BrnT is the toxin of a bacterial toxin–antitoxin system, and a member of its family was the target of this design.

Target sequence: MYFEWSEIKNHVNYEKHGVWFEEAQTVWTTGSSVEFYDPEHSFEIEDRFIRIGLSEKLNLLLVVFCERADGTVIRIISSRRATLKERVQYEKGI

The binding site spanned a β-sheet, a loop and a helix of the target. The sheet offered hydrophobic side chains, including V34, F36, I50, I52 and L62, along with acidic E35 and E67. The loop included D38, P39 and E40, and the helix included K85, E86, Q89, Y90 and G93.

Starting binder sequence: RELVELSRAQLRFVFDEINRFFRENGIRYSSLGEYDEEELFRRFIAFLRKAPGFDFSDDEVRRVEFAFALMFIYFVRAHQ

In silico complex, binder last:
């Protein structure tokens, strides 16, 4: 499994949300996470997913991503900290 | 009690069926805030159990419920 992203978007994301994509990718290496589709931004050639989980810094993050090469490549599009409502719901499942 | 994880194939199946359920019932993601989440999930899970290829355990259904609730919160926020 490999991760990729635009470095310009990485910097924009940090300025906007205070989250580096380097941290966001660690959500895949920690424990429990939840994924769902984003059908409003999924197009014919690229399905967009949302993953909510803990980073290695123990921040609960929401990560927007798509899959390429049949899931062997994860492209990170954006990431932010979960809202209070999202955290409360996430914590009910763990 | 920890929830069981869904496979990638199971996740795709569930979300394909969410989209079909929404389409058949005239439900838009932009209007999810007009619905009661628990009632909408009960309607969805009844639909899902009838879908061709449905093969989920009760534990997996609880995981679906958990994911649906987070998805609901996400989209309600996205359209505020």
């Amino acid at each position: 499994m490999y991760f990729e992203w635009s470095e310009i978007k990485n910097h924009v994301n940090y300025e906007k949300h205070g989250v580096w994509f380097e941290e966001a990718q660690t959500v895949w290496t920690t424990g429990s996470s939840v994924e769902f589709y984003d059908p409003e931004h999924s197009f014919e050639i690229e399905d967009r997913f949302i993953r909510i989980g803990l980073s290695e810094k123990l921040n609960l993050l929401l990560v927007v991503f798509c899959e390429r090469a049949d899931g062997t490549v994860i492209r990170i599009i954006s990431s932010r900290r979960a809202t209070l409502k999202e955290r409360v719901q996430y914590e009910k499942g763990i | 009690r920890e929830l069981v994880e869904l496979s990638r194939a199971q996740l795709r199946f569930v979300f394909d069926e969410i989209n079909r359920f929404f389409r058949e019932n005239g439900i838009r993601y932009s209007s999810l805030g007009e619905y009661d989440e628990e009632e909408l999930f009960r309607r969805f899970i009844a639909f899902l159990r009838k879908a061709p290829g449905f093969d989920f355990s009760d534990d997996e259904v609880r995981r679906v419920e958990f994911a649906f609730a987070l998805m609901f919160i996400y989209f309600v926020r996205a359209h505020q």

This 80-residue minibinder met the site mainly through its first and third helices. Each mutant was made from, and compared with, the best design so far, called the template. All structures and binding effects were computed predictions, and experiments might show something different.

## Mutant 1: L70R/Y74I

Both substitutions lay in binder helix 3, where L70 contacted target V34, I52, E86, Q89 and Y90, and Y74 contacted target F36, I50 and L62. The mutant ranked far lower and could not be placed reliably on the target. Burying a charge at position 70 was a plausible cause, although its effect could not be separated from that of Y74I.

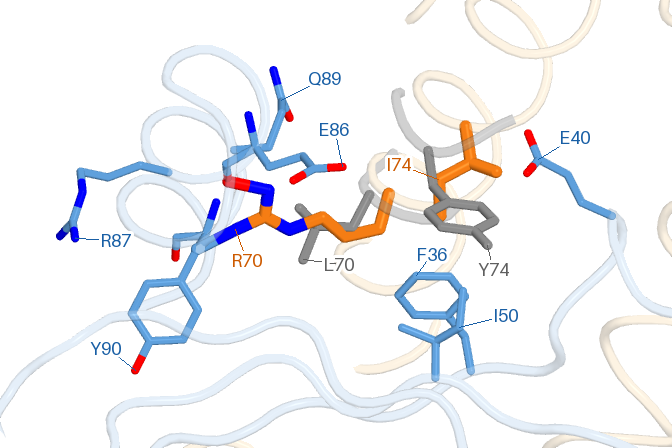
L70R/Y74I is shown near target F36, I50, E86, Q89 and Y90, with old side chains gray, new ones orange and target residues blue. In every panel, a dashed line is a polar contact in that particular model; the text goes by what most predictions agree on, which may be fewer bonds.

## Mutant 2: Y29D

Y29, in a binder loop, rested against target P39 and E40. With aspartate there, the rank was essentially unchanged. D29 made no lasting contact, while binder F15 shifted from target F36 toward P39 and S42. The tyrosine was apparently dispensable, or such adjustments made up for its loss.

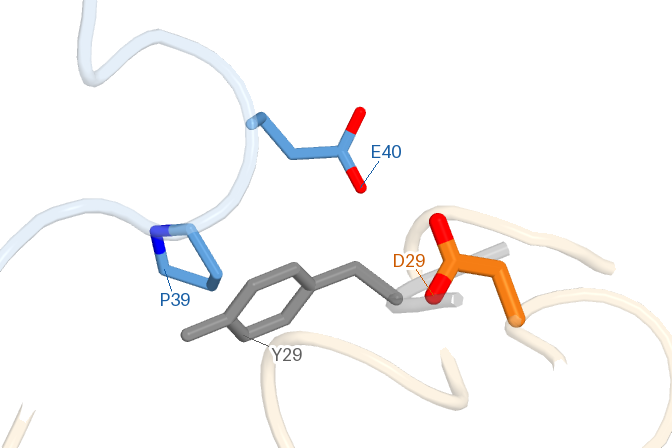
Y29D is shown beside target P39 and E40.

## Mutant 3: R8L/M71V

R8 in binder helix 1 formed salt bridges with target E35 and E67, and M71 in helix 3 touched target F36. This pair was far inferior by the score, and no dependable binding geometry emerged. Leucine could not pair with the glutamates, and the shorter, β-branched valine may have failed to reach F36. Either substitution, or both, could have been responsible.

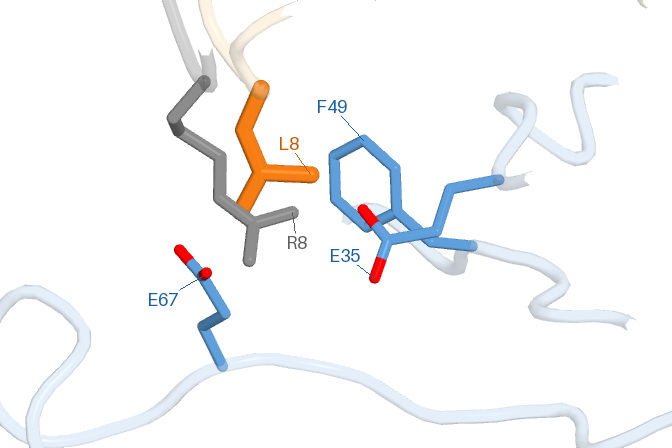
R8L is shown with target E35, F49 and E67.

## Mutant 4: R63L/H79N

Toward opposite ends of binder helix 3, R63 hydrogen-bonded to the backbone of target S33 and H79 to target E40. Predicted affinity stayed about the same. Neither new residue held a persistent contact, suggesting that these bonds contributed little, as often happens where water competes for polar groups.

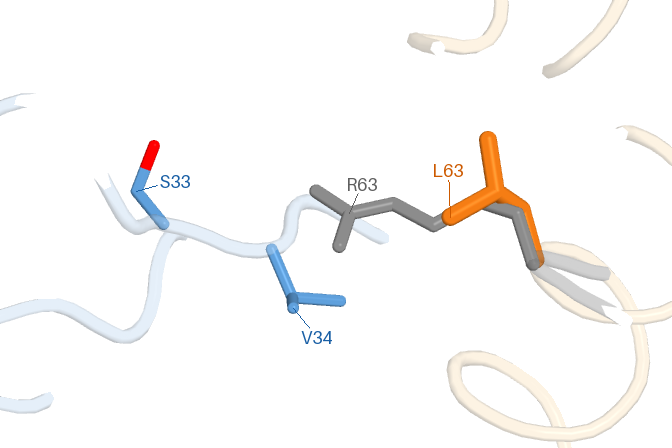
R63L is shown next to target S33 and V34.

## Mutant 5: F66Y/Y74T

In binder helix 3, F66 lay against target V34, Y90 and G93, while Y74 covered target F36, I50 and L62. The mutant ranked worse. Y66 kept its neighbors and added a hydrogen bond to the Y90 backbone; T74 kept F36 and bonded to target E86, but lost I50 and L62. The new bonds may not have repaid the cost of stripping water from polar groups, though neither substitution could be blamed individually.

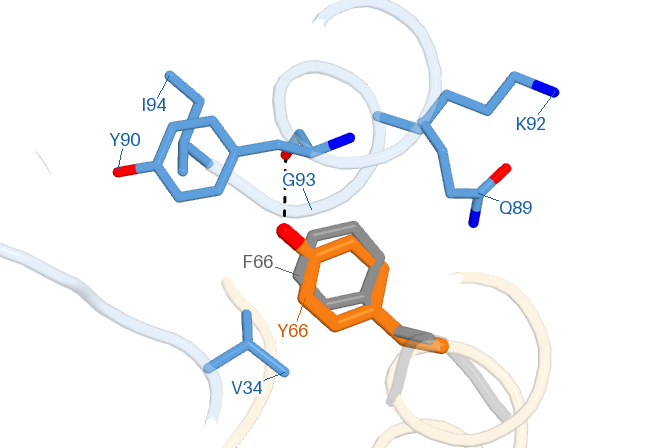
F66Y is shown among target V34, Q89, Y90 and G93.

## Mutant 6: H79R

Binder H79, the hydrogen-bond partner of target E40, became arginine. Predicted affinity was lower. Despite its complementary charge, R79 found no stable partner, and binder Y29 also lost touch with E40. Since asparagine had given up the same bond without an evident penalty in mutant 4, the missing bond did not readily explain the decline.

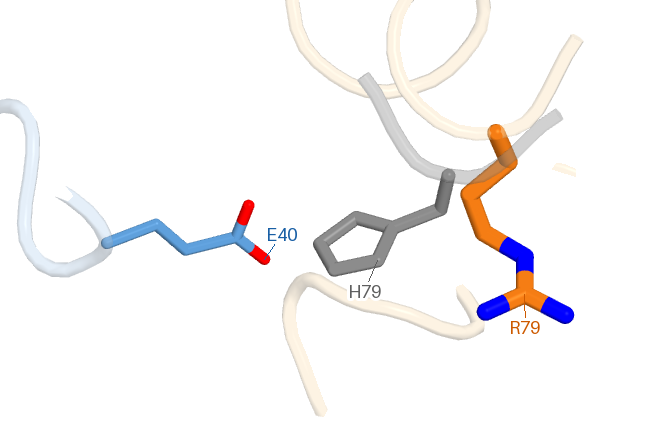
H79R is shown with target E40.

## Mutant 7: Y74V

This time binder Y74, which lay over target F36, I50 and L62, was replaced alone. The mutant ranked about level with the template. V74 retained F36 and L62 and also touched target E86. A smaller nonpolar side chain seemed to cover enough of this patch without an aromatic ring.

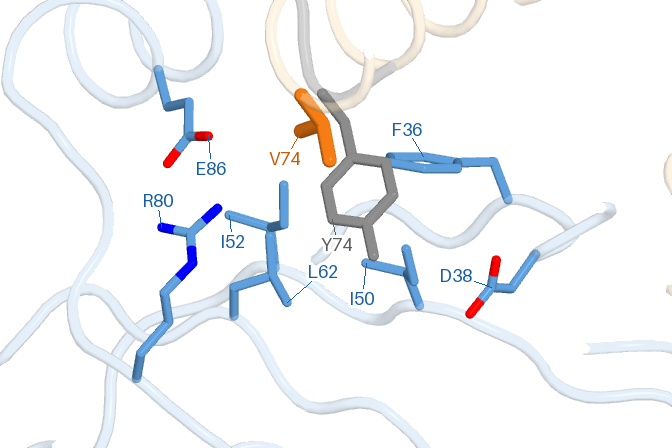
Y74V is shown against target F36, I50, L62 and E86.

## Mutant 8: L11I

L11 in binder helix 1 leaned on target E35. Exchanging it for its isomer made no appreciable difference to the rank. I11 only grazed target E35 and F49, so close packing here was probably of minor importance.

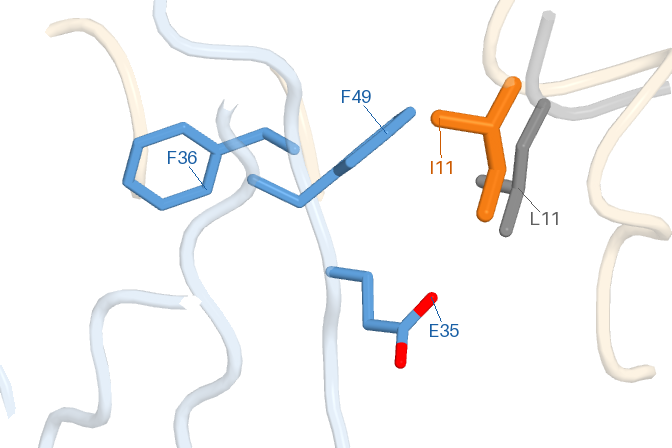
L11I is shown near target E35, F36 and F49.

## Mutant 9: F66L

Binder F66, whose ring met target V34, Y90 and G93, became leucine. Predicted affinity was far higher, and this mutant replaced the starting design as the template. L66 kept V34 and G93 and contacted target Q89 instead of Y90. The smaller aliphatic side chain probably fitted more comfortably between the target's sheet and helix while preserving hydrophobic contact, although the contacts alone did not explain so large a gain.

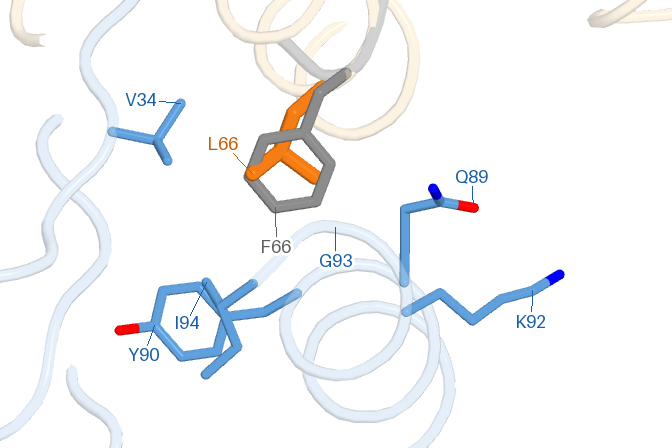
F66L is shown among target V34, Q89, Y90 and G93.

## Mutant 10: R77W

R77 in binder helix 3 touched target T83 and sat near the like charge of target R80. The tryptophan mutant was inferior by the score. W77 lay against R80, and binder F15 lost its contact with target F36. Any relief from charge repulsion was perhaps outweighed by the difficulty of fitting a bulky ring into polar surroundings.

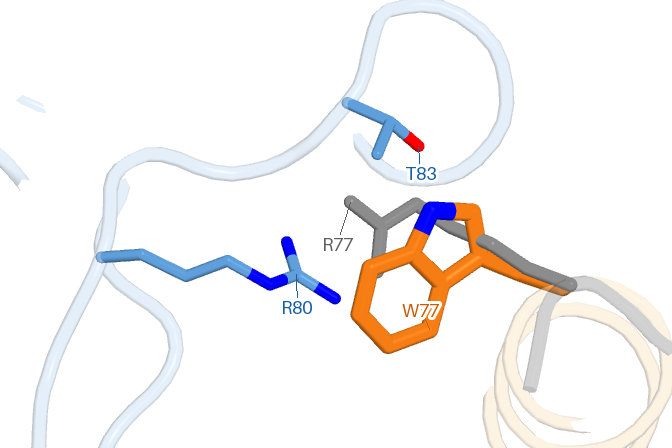
R77W is shown beside target R80 and T83.

## Mutant 11: I73L

I73 in binder helix 3 contacted K85 and Q89 of the target helix. Leucine ranked about equally. It retained both neighbors and added target E86, suggesting that either isomer could rest on the aliphatic portions of these polar side chains.

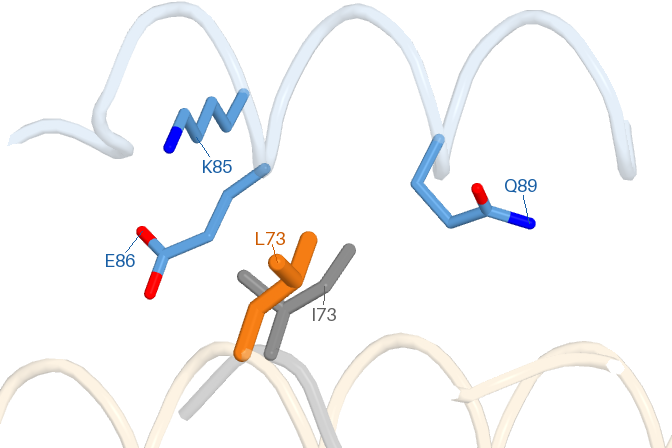
I73L is shown with target K85, E86 and Q89.

## Mutant 12: F75V

F75 in binder helix 3 lay across target loop residues D38, P39 and E40. The valine mutant ranked higher and became the template. V75 touched only P39, while binder L11 and R12 gained contacts with target Y37, including a hydrogen bond from R12. Removing a large ring from the acidic loop may have relieved crowding and let helix 1 settle against the sheet.

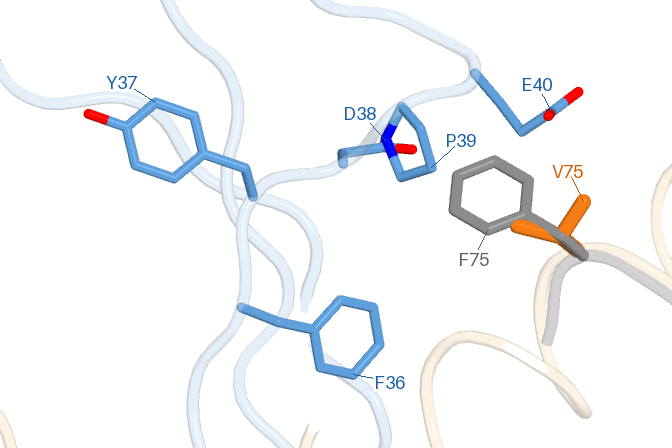
F75V is shown along target residues F36 through E40.

## Mutant 13: E37M/F41R

In binder helix 2, E37 only brushed target Q89 and F41 had no consistent target contact. The double mutant was superior by the score, and both substitutions were carried forward. M37 and R41 each made only a glancing contact with Q89, which binder L66 and L70 no longer touched. These contacts did not explain the gain. A more positive binder may have suited the acidic site, but neither substitution was tested alone.

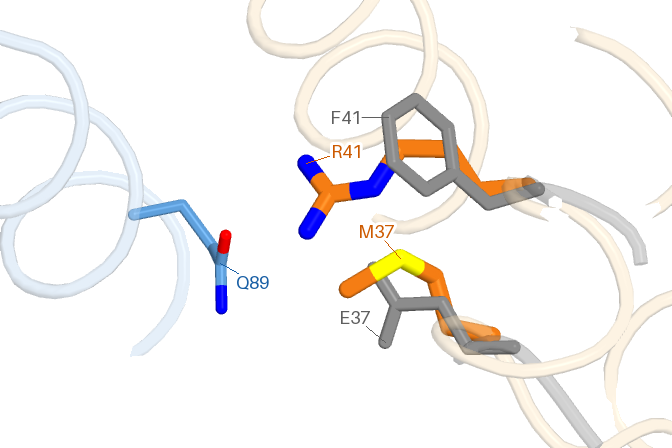
E37M/F41R is shown near target Q89.

## Mutant 14: L70K

In the new template, binder L70 nestled against target V34, I52 and E86. With lysine in its place, the design ranked far worse and had no reliably predicted bound arrangement. This single substitution supported the inference from mutant 1 that a charge was poorly tolerated against the hydrophobic sheet, even with a glutamate nearby.

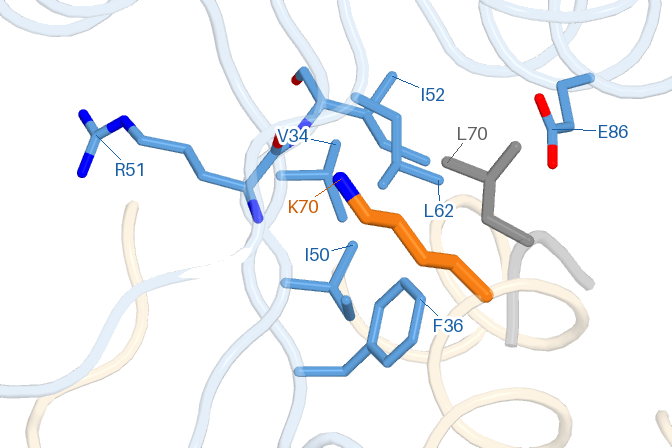
L70K is superimposed on the template's pose, among target V34, F36, I50, I52 and E86.

## Mutant 15: R8K/R77Q

Binder R8 bridged target E35 and E67 and touched F49, while binder R77 lay against target R80. The rank hardly moved. K8 preserved both salt bridges, and Q77 hydrogen-bonded to target T83 and E86. Lysine appeared to supply the same charge pairing as arginine, while the glutamine's bonds brought no net benefit in this combination.

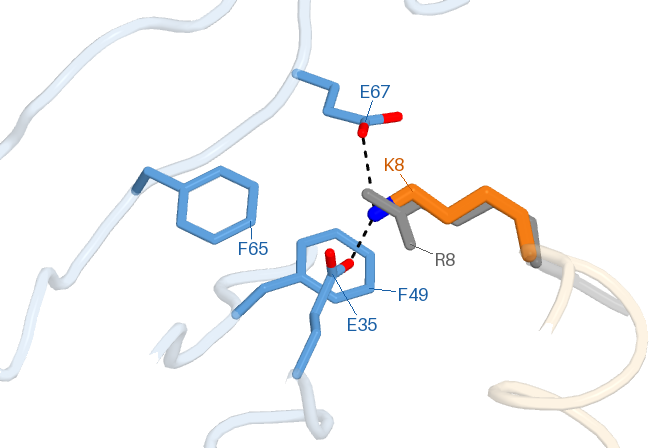
R8K is shown with target E35, F49, F65 and E67.

## Mutant 16: L3M

L3, in the binder's N-terminal loop, made only faint contact with target G93 and I94. Predicted affinity was similar with methionine. M3 lay against target S32 instead, consistent with a mobile terminus that could change partners at little cost.

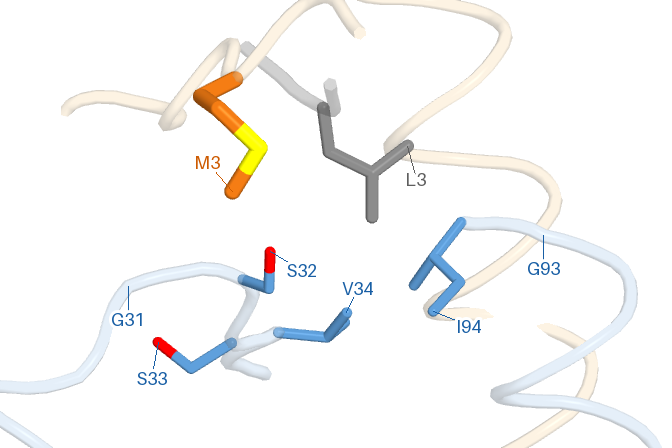
L3M is shown near target S32, G93 and I94.

## Mutant 17: R8H/R63Q

Binder R8 paired with target E35 and E67, and binder R63 touched target V34 and bonded to the S33 backbone. The mutant ranked on a par with the template. H8 traded the salt bridges for a hydrogen bond to E67, and Q63 maintained the backbone bond. A polar partner for E67 thus seemed sufficient at position 8, at least in this pair.

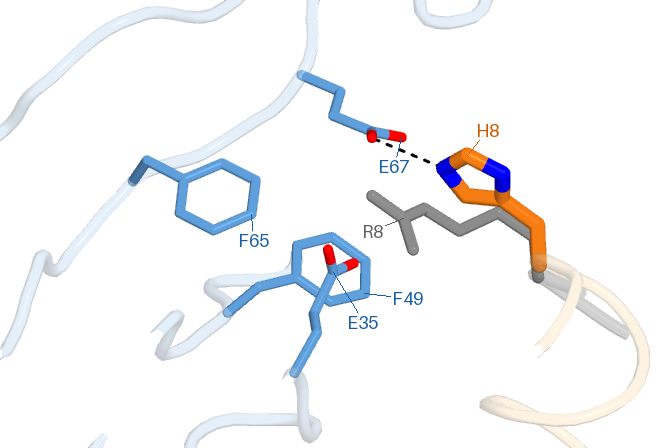
R8H is shown with target E35, F49, F65 and E67.

## Mutant 18: R12V/Y74G

R12 in binder helix 1 touched target Y37 and formed a salt bridge with D47. Binder Y74 contacted target F36, E40, I50 and L62 and hydrogen-bonded to D38. Predicted affinity was far lower after the double substitution. V12 lost hold of the target, G74 merely skimmed target E86, and binder H79 parted from E40. Glycine, unlike valine earlier, probably left the hydrophobic patch uncovered and may have loosened helix 3, but the lost salt bridge could also have mattered.

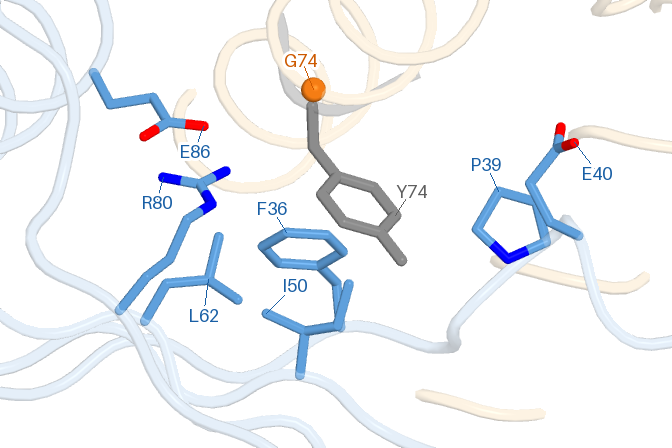
Y74G is shown against target F36, E40, I50, L62 and E86.

## Mutant 19: E38Y

E38 in binder helix 2 lay just within reach of target Q89. Tyrosine left the rank about the same, and the template was retained. Y38 hydrogen-bonded to target Q89 and K92, but these peripheral bonds probably did little more than replace bonds to water.

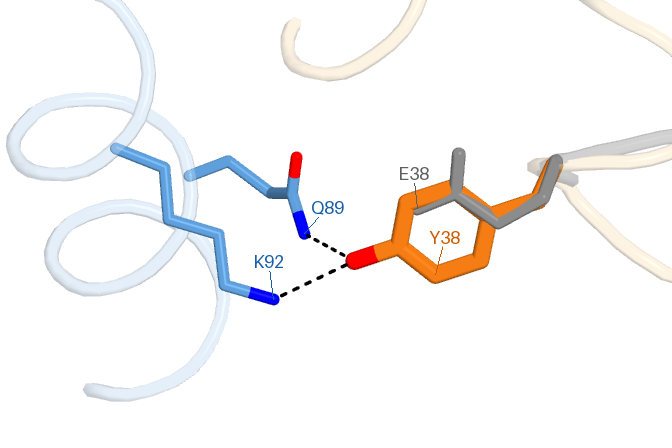
E38Y is shown beside target Q89 and K92.

## The resulting design

The best design was mutant 13, which carried E37M/F41R/F66L/F75V. It ranked far higher than the starting binder, and its interface was predicted with confidence.

Final binder sequence: RELVELSRAQLRFVFDEINRFFRENGIRYSSLGEYDMEELRRRFIAFLRKAPGFDFSDDEVRRVELAFALMFIYVVRAHQ

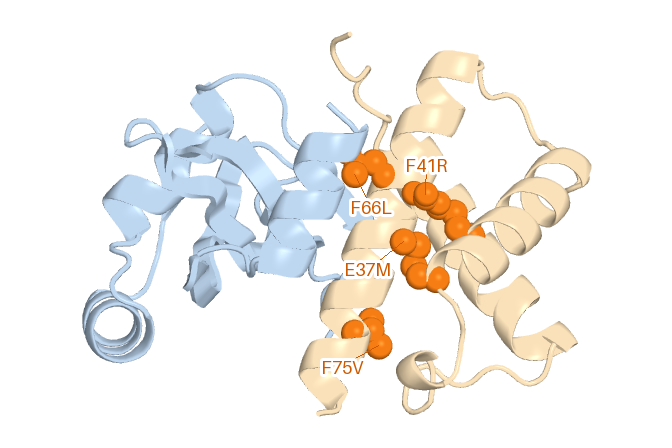
The final complex is shown with the target pale blue, the binder pale orange and side chains that differ from the start as orange spheres.

The predictions favored a hydrophobic face on binder helix 3, with side chains sized to fit the site. Leucine at position 66, against target V34 and G93, was far better than phenylalanine, and leucine at 70 suited target V34 and I52. Position 74 accepted tyrosine or, in the starting design, valine over target F36 and L62. Either isoleucine or leucine served at 73, while valine at 75 suited target P39 better than phenylalanine did.

Around this core, the favored designs met the target's acidic residues with polar side chains from helix 1. Arginine, lysine or histidine at binder position 8 engaged target E67, and arginine at 12 paired with target D47, although its contribution was never isolated. Methionine at 37 and arginine at 41 in binder helix 2 helped as a pair, whereas extra peripheral hydrogen bonds brought no evident gain in predicted affinity.

The predictions disfavored a positive charge at binder position 70, tryptophan at 77 and arginine at 79. They also penalized combinations that made positions 66 and 74 more polar, or that removed a helix 1 salt bridge while trimming the hydrophobic face of helix 3.